User: My target is the EIIB component of a phosphotransferase system from Actinomycetes: MSAKAESLIAAIGGRSNIGNVEACITRLRIEVSDPTKVDEEALREAGAFGVVLQGPVVQVVVGPEADALSAAMSKLLA

My starting nanobody is: QVQLVESGGGLVQAGGSLRLSCAASGSISSINLMGWYRQAPGKQRELVAAILSGGSTFYADSVKGRFTISRDNAKNTVYLQMNSLKPGDTAVYYCNLEIFTEYRDYAYWGQGTQVTVSS

The predicted pose of the binder on its target:
Amino acid sequence: MSAKAESLIAAIGGRSNIGNVEACITRLRIEVSDPTKVDEEALREAGAFGVVLQGPVVQVVVGPEADALSAAMSKLLA
Amino acid sequence: QVQLVESGGGLVQAGGSLRLSCAASGSISSINLMGWYRQAPGKQRELVAAILSGGSTFYADSVKGRFTISRDNAKNTVYLQMNSLKPGDTAVYYCNLEIFTEYRDYAYWGQGTQVTVSS
Repeated sequence: MSAKAESLIAAIGGRSNIGNVEACITRLRIEVSDPTKVDEEALREAGAFGVVLQGPVVQVVVGPEADALSAAMSKLLA
Repeated sequence: QVQLVESGGGLVQAGGSLRLSCAASGSISSINLMGWYRQAPGKQRELVAAILSGGSTFYADSVKGRFTISRDNAKNTVYLQMNSLKPGDTAVYYCNLEIFTEYRDYAYWGQGTQVTVSS
């Protein structure tokens, strides 16, 4: 769980690029400062099933562990 | 307004197959994520399978190798092919559609279709 959360954070451009992380059903809704730093391939390697970029928002589909991953990421970003 | 119509449920013997369909109608934009969930009596609703507009899929471990999700983007329809059915697959199956936007996300759920697998 923690290693996966760390990998997701790195793939999104690191702590400095992340403003907010929320879970919704199977996905993480992540607000980012610079969308060009988001590495979609790295997200898939970290366990994402899919990625959707919409301006400053990254939707990362991770499946049923989304709530647990969101909590782990939030702890690491604190 | 978005309406979801599920079909294809029913009673089937263990080892049998069913194909569920869920068609979305109404004024909708491109659908980002489509999925099937199920809920057995007295249990929480669980994700069975999901598919993104780009074709990437997810399956619960309990159905891998037996169930196949697919989508027809032109018809805004999602399908679930269920093979090698077991009594433990008995549940009400719900389709779910999600649309992601920069400002908000939208989720729509079907009314559910009963699948019963007899031994």

How does it sit?

Model: Numbering runs sequentially along each chain, not by an antibody scheme. In CDR3, Glu98 forms a salt bridge with target Arg27, Asp105 pairs with target Arg27 and Arg29, and Phe100 lies against target Arg27, Val52 and Gln59. The backbone at 101 and 102 hydrogen-bonds to target Arg29. In CDR2, Leu52 rests on target Gly50 and Val61, and Phe58 on target Phe49. Framework Tyr37 and Trp109 meet target Ile25. All structures and outcomes here come from computation, not experiment.

User: How does Ser56Tyr stack up against the starting design?

Model: It is predicted to fall behind. Ser56, in CDR2, only grazes target Phe49, and with tyrosine there is no reliable model of the complex. The ring may be too bulky for this edge, though the contacts cannot confirm that.

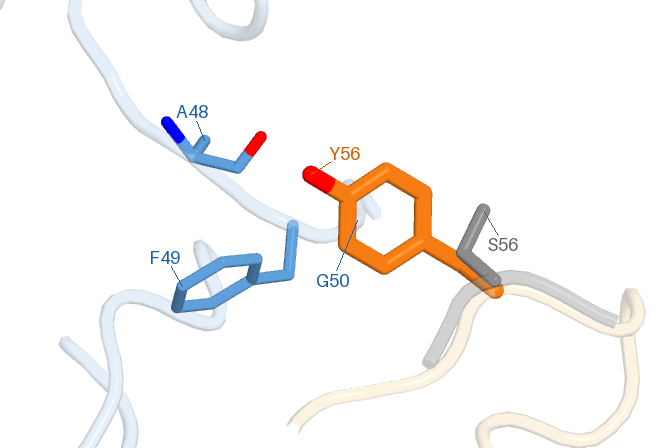
Ser56Tyr is laid onto the earlier pose near target Ala48, Phe49 and Gly50, with the old side chain gray, the new one orange and the target blue. Here and below, any dashes link polar atoms that lie close in one sampled model; the text follows the consensus of the predictions, so the two can differ.

User: Would Phe58Tyr be preferred for engaging the target?

Model: Yes, it is predicted to bind better and becomes the working design. Tyrosine keeps the contact with target Phe49 and also reaches target Pro64. Aromatic rings sit well against proline, so that reach plausibly outweighs binder Asp105 losing its packing against target Arg27 and hydrogen bond to target Gln59.

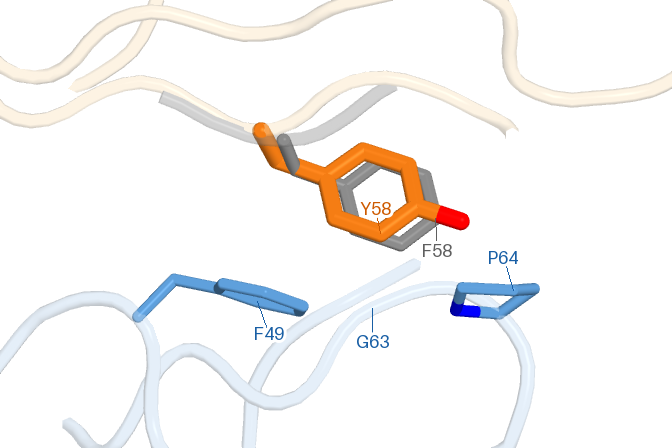
Phe58Tyr is shown with target Phe49, Gly63 and Pro64.

User: I need a binder at least as good as the working design. Does Tyr58Met/Glu98Met clear that bar?

Model: No, it is predicted to fall far short, with no dependable pose. It removes both the ring against target Phe49 and Pro64 and the negative charge paired with target Arg27. Either loss could be responsible.

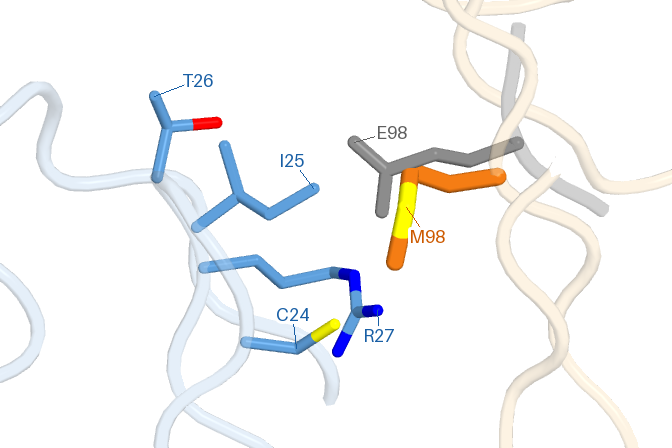
Glu98Met is shown with target Cys24, Ile25, Thr26 and Arg27.

User: Is Tyr58Trp worth synthesizing for tighter binding?

Model: Probably not; predicted binding is about unchanged, so Tyr58 stays. Tryptophan covers the same target Phe49 and Pro64, suggesting that either large ring suits this patch. Binder Leu33 and Ser56 gain contact with target Phe49, and binder Ile31 with target Val52, while Asp105 stops packing against target Arg29.

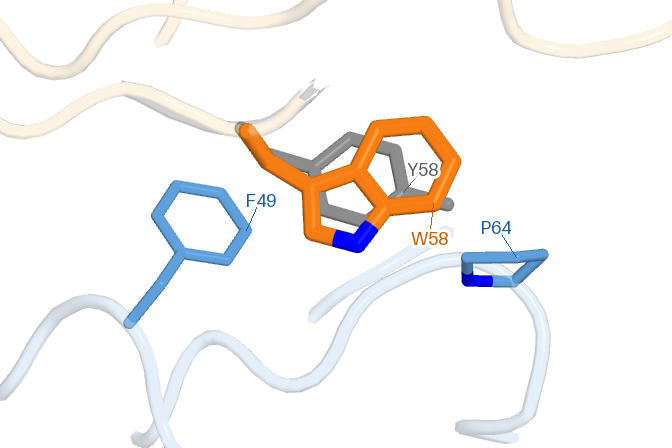
Tyr58Trp is shown with target Phe49 and Pro64.

User: How does Ser56Leu/Glu102Asn compare with the working design?

Model: It is predicted to be far behind, and no convincing pose emerges. Ser56 skims target Arg44 and Phe49, while Glu102 lies against target Pro56 and bonds to target Arg29 through its backbone. As in round one, position 56 grows, but this pair cannot separate crowding there from the change at 102.

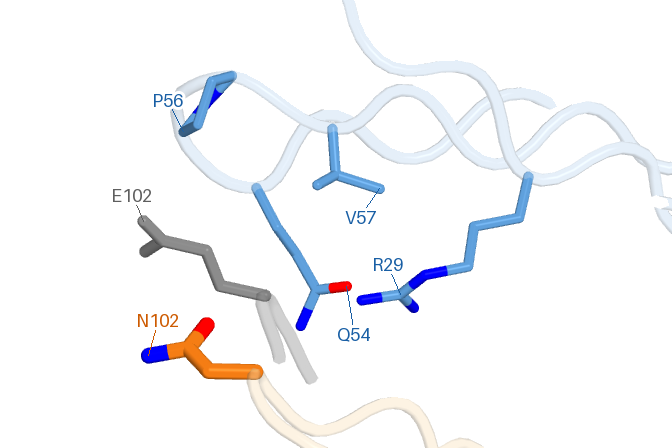
Glu102Asn is shown with target Arg29, Gln54, Pro56 and Val57.

User: Would Ile31Asn/Leu33Ile/Glu102Arg be preferred?

Model: Yes, modelled binding improves, and all three mutations enter the working design. Arg102 keeps the old contacts, adds a backbone hydrogen bond to target Gln54, and lies along target Gln54 and Val57, as arginine's long stem allows. In CDR1, Ile33 settles against target Arg27 and Val61, where leucine made only light contact, and Asn31 just brushes the target.

Nearby, binder Glu98 gains a hydrogen bond to target Thr26, Thr101 gains one to target Gln59, and Asp105 shifts its packing from target Arg29 to Cys24. No single mutation can take the credit.

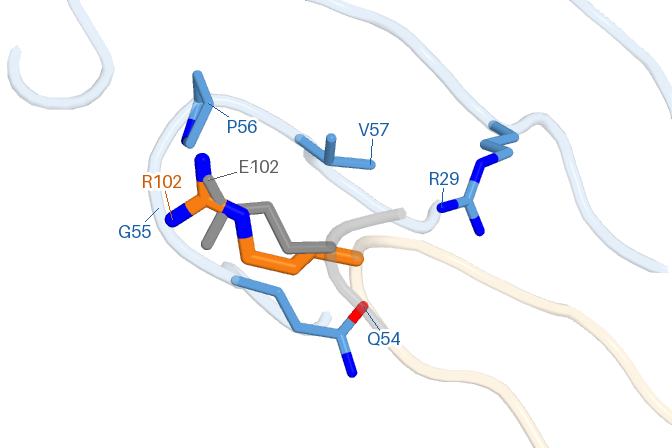
Glu102Arg is shown with target Arg29, Gln54, Gly55, Pro56 and Val57.

User: Is Leu52Asp/Tyr58Pro/Tyr103Asn at least as good as the working design?

Model: No, it is expected to be much weaker, and its placement is uncertain. Aspartate puts a charge where Leu52 met target Gly50 and Val61, and proline removes the ring from target Phe49 and Pro64. Both seem ill suited to this nonpolar surface. Tyr103, in CDR3, only grazes target Arg29.

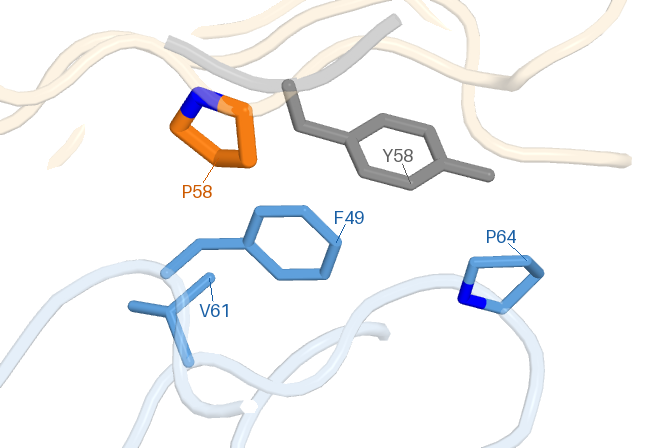
Tyr58Pro is shown with target Phe49, Val61 and Pro64.

User: Is Thr101Ala/Arg102Thr worth making for tighter binding?

Model: No, it is predicted to bind far worse. Ala101 loses the backbone hydrogen bonds to target Arg29 and Gln59. Thr102 still holds target Arg29 and Pro56 but lets go of Gln54 and Val57. Alanine has the same backbone groups as threonine, so these side chains probably help position the loop.

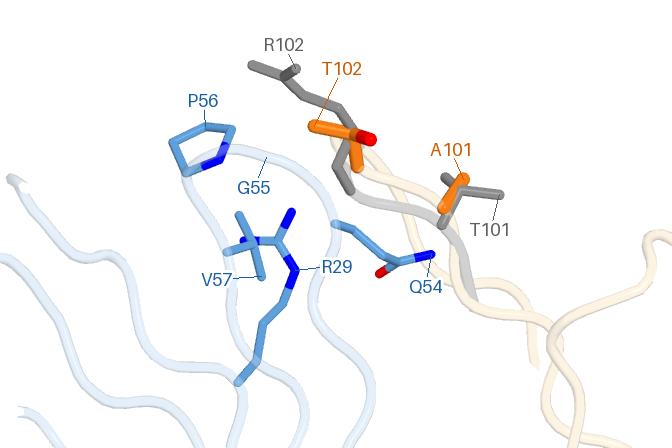
Arg102Thr and Thr101Ala are shown with target Arg29, Gln54, Gly55, Pro56 and Val57.

User: How does Glu98Ser/Tyr103Val stack up?

Model: Far behind in the predictions, with no trustworthy pose. Glu98 touches target Ile25, hydrogen-bonds to target Thr26 and pairs with target Arg27; short, neutral serine cannot make that salt bridge. Tyr103 has little target contact, though replacing it could alter the loop.

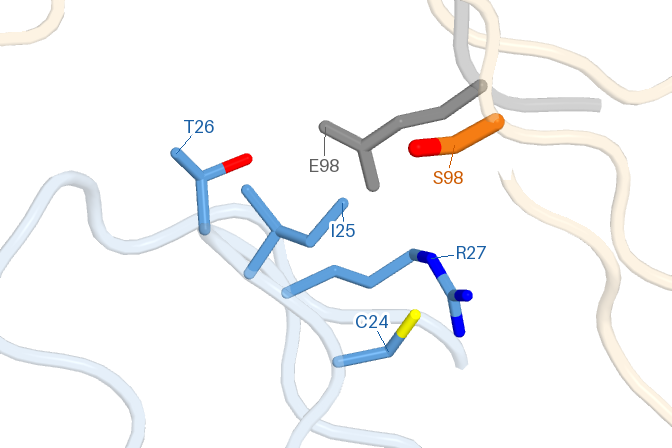
Glu98Ser is shown with target Cys24, Ile25, Thr26 and Arg27.

User: Would Leu52Gly/Phe100Gln/Arg104Glu engage the target better?

Model: No, the working design is predicted to bind much better, and the variant has no settled pose. Glycine strips away the side chain against target Gly50 and Val61, and polar glutamine replaces the ring against target Arg27, Val52 and Gln59. Lost hydrophobic packing is a likely cause, since Arg104 merely skims target Arg29.

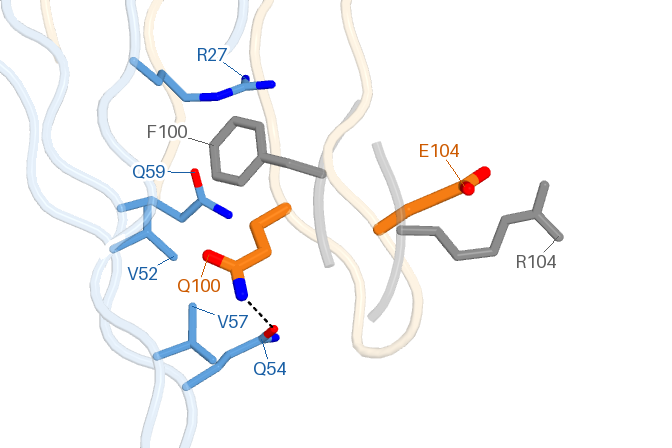
Phe100Gln and Arg104Glu are shown with target Arg27, Val52, Gln54, Val57 and Gln59.

User: Does Ile33Val/Tyr58Ile at least match the working design?

Model: No, its predicted binding falls short. Val33 no longer rests on target Arg27 and scarcely reaches target Val61. Ile58 keeps target Phe49 but loses Pro64. Binder Ser56 gains a hydrogen bond to the backbone of target Phe49, yet the smaller side chains apparently cover too little surface.

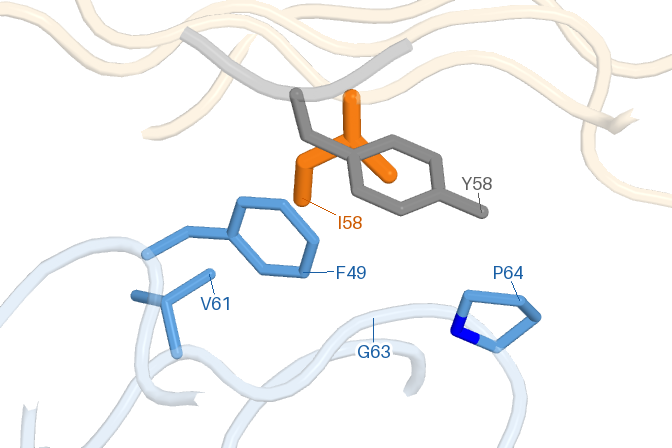
Tyr58Ile is shown with target Phe49, Val61, Gly63 and Pro64.

User: Is Tyr58Phe/Thr101Arg worth synthesizing?

Model: No, computed binding is far worse. Phe58 gives up target Pro64, reversing the gain of round two. Arg101 keeps the backbone bond to target Arg29 but loses the one to Gln59, and neighboring Arg102 loses its bond to target Gln54 and contact with Val57. Both CDR2 and CDR3 may contribute to the drop.

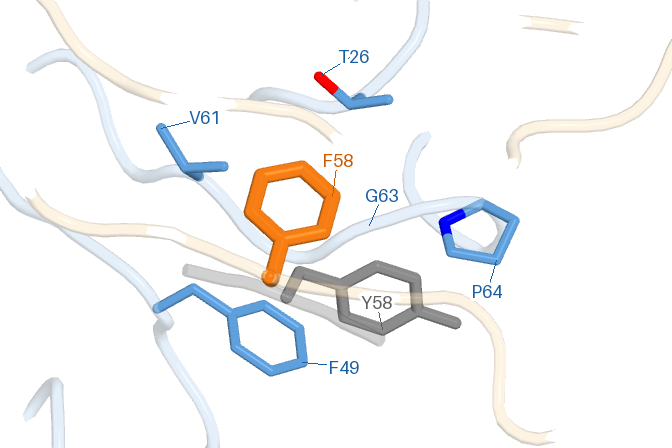
Tyr58Phe is shown with target Thr26, Phe49, Val61, Gly63 and Pro64.

User: How does Tyr58Trp/Arg104Glu compare?

Model: It is predicted to come out ahead and becomes the working design. The contacts do not explain why: Trp58 still covers target Phe49 and Pro64, Glu104 only grazes target Arg29, and binder Thr101 loses its bond to target Gln59. Tryptophan alone was level in round four, so removing a positive charge near target Arg29 may help, but that comparison used an earlier design.

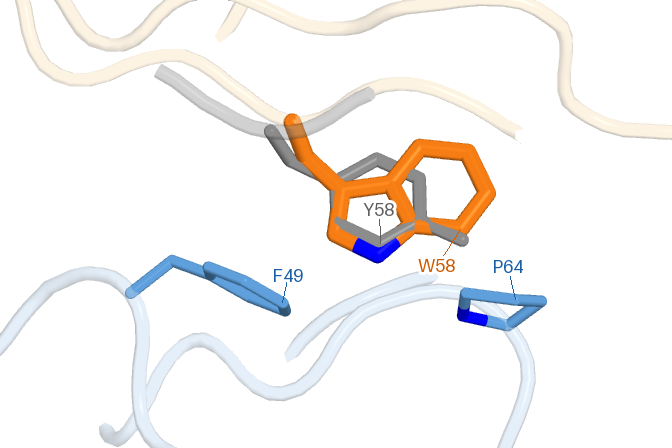
Tyr58Trp is shown with target Phe49 and Pro64.

User: Would Glu98Ser/Arg102Thr be preferred?

Model: No, the predictions strongly favor the working design. Ser98 loses the salt bridge and hardly reaches target Arg27. Thr102 keeps target Arg29 and Pro56 and bonds to the backbone of target Gln54, but no longer lies along Gln54 or Val57. Binder Thr101 and Asp105 also lose their bonds to target Arg29, suggesting a general loosening of CDR3.

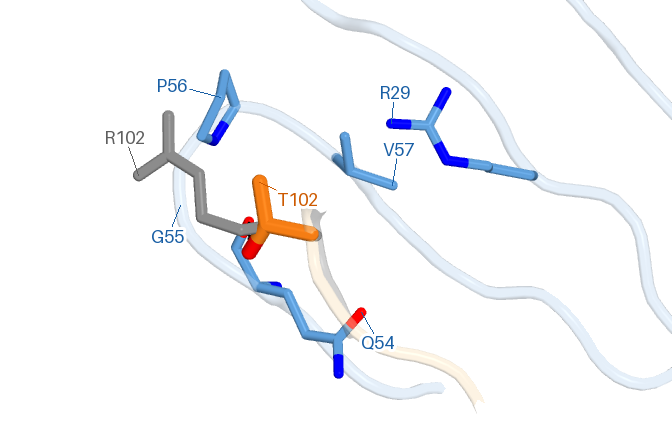
Arg102Thr is shown with target Arg29, Gln54, Gly55, Pro56 and Val57.

User: Does Asn96Gly/Glu98Leu hold its own against the working design?

Model: No, it is predicted to fall far short and yields no credible pose. Leucine is nearly glutamate's size but offers no charge to target Arg27 and no side-chain hydrogen bond to target Thr26. Asn96 only brushes target Ile25, though glycine could make the base of CDR3 more flexible.

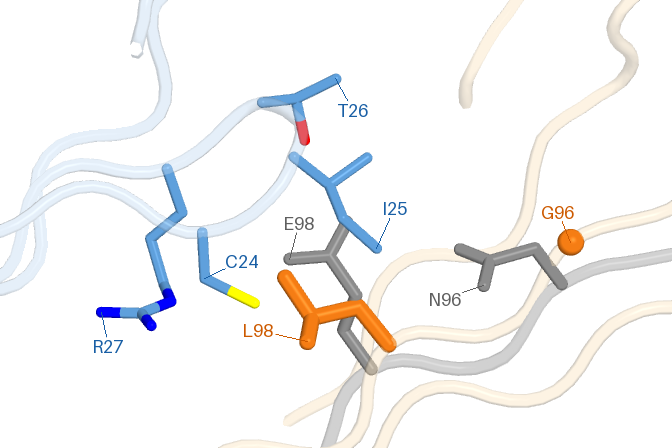
Glu98Leu and Asn96Gly are shown with target Cys24, Ile25, Thr26 and Arg27.

User: Is Glu98Asp/Glu104Thr worth synthesizing for tighter binding?

Model: Likely yes; it is predicted to bind better and becomes the working design. Asp98 keeps the salt bridge with target Arg27 and the contact with target Ile25, though not the bond to target Thr26. Thr104 remains only lightly against target Arg29. The contacts do not account for the gain, but they suggest that charge at 98 matters more than length.

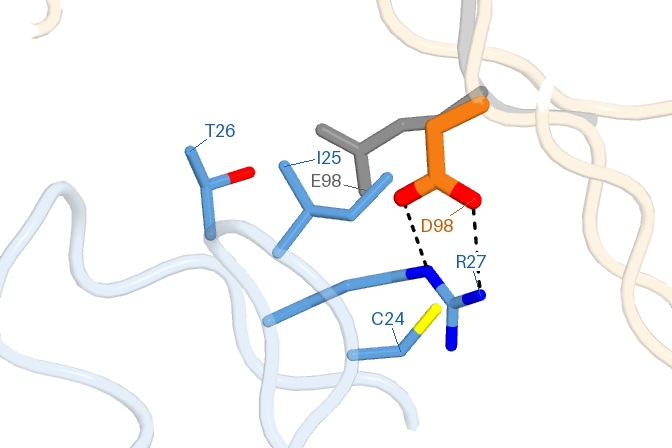
Glu98Asp is shown with target Cys24, Ile25, Thr26 and Arg27.

User: Which design is best overall?

Model: The one carrying Ile31Asn/Leu33Ile/Phe58Trp/Glu98Asp/Glu102Arg/Arg104Thr. It is predicted to bind far better than the start, and its interface is modelled with confidence.

Its sequence is: QVQLVESGGGLVQAGGSLRLSCAASGSISSNNIMGWYRQAPGKQRELVAAILSGGSTWYADSVKGRFTISRDNAKNTVYLQMNSLKPGDTAVYYCNLDIFTRYTDYAYWGQGTQVTVSS

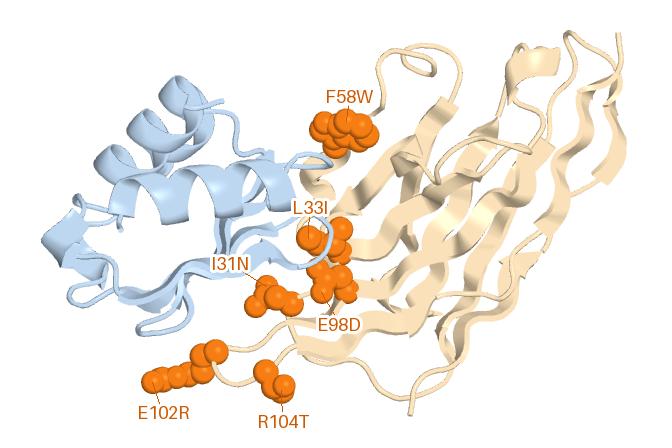
The final complex is shown with the target pale blue, the binder pale orange and the side chains that differ from the start as orange spheres.

User: What does this target want from a binder?

Model: The predictions favor acidic side chains facing its arginines: binder Asp98 against target Arg27, and Asp105 against target Arg27 and Arg29. They also favor nonpolar cover, with tyrosine or tryptophan at 58 spanning target Phe49 and Pro64, Leu52 and Ile33 on target Val61, and Phe100 over target Arg27, Val52 and Gln59. Thr101 and Arg102 supply backbone hydrogen bonds, with the long Arg102 side chain lying along target Gln54, Pro56 and Val57. Position 104 accepts glutamate or threonine.

The predictions disfavor a neutral residue at 98, a nonaromatic one at 58, bulk at 56, lost hydrophobic packing at 52 or 100, a shorter side chain at 102, and replacing Thr101. Most of these warnings come from combined mutations, so each is less certain on its own.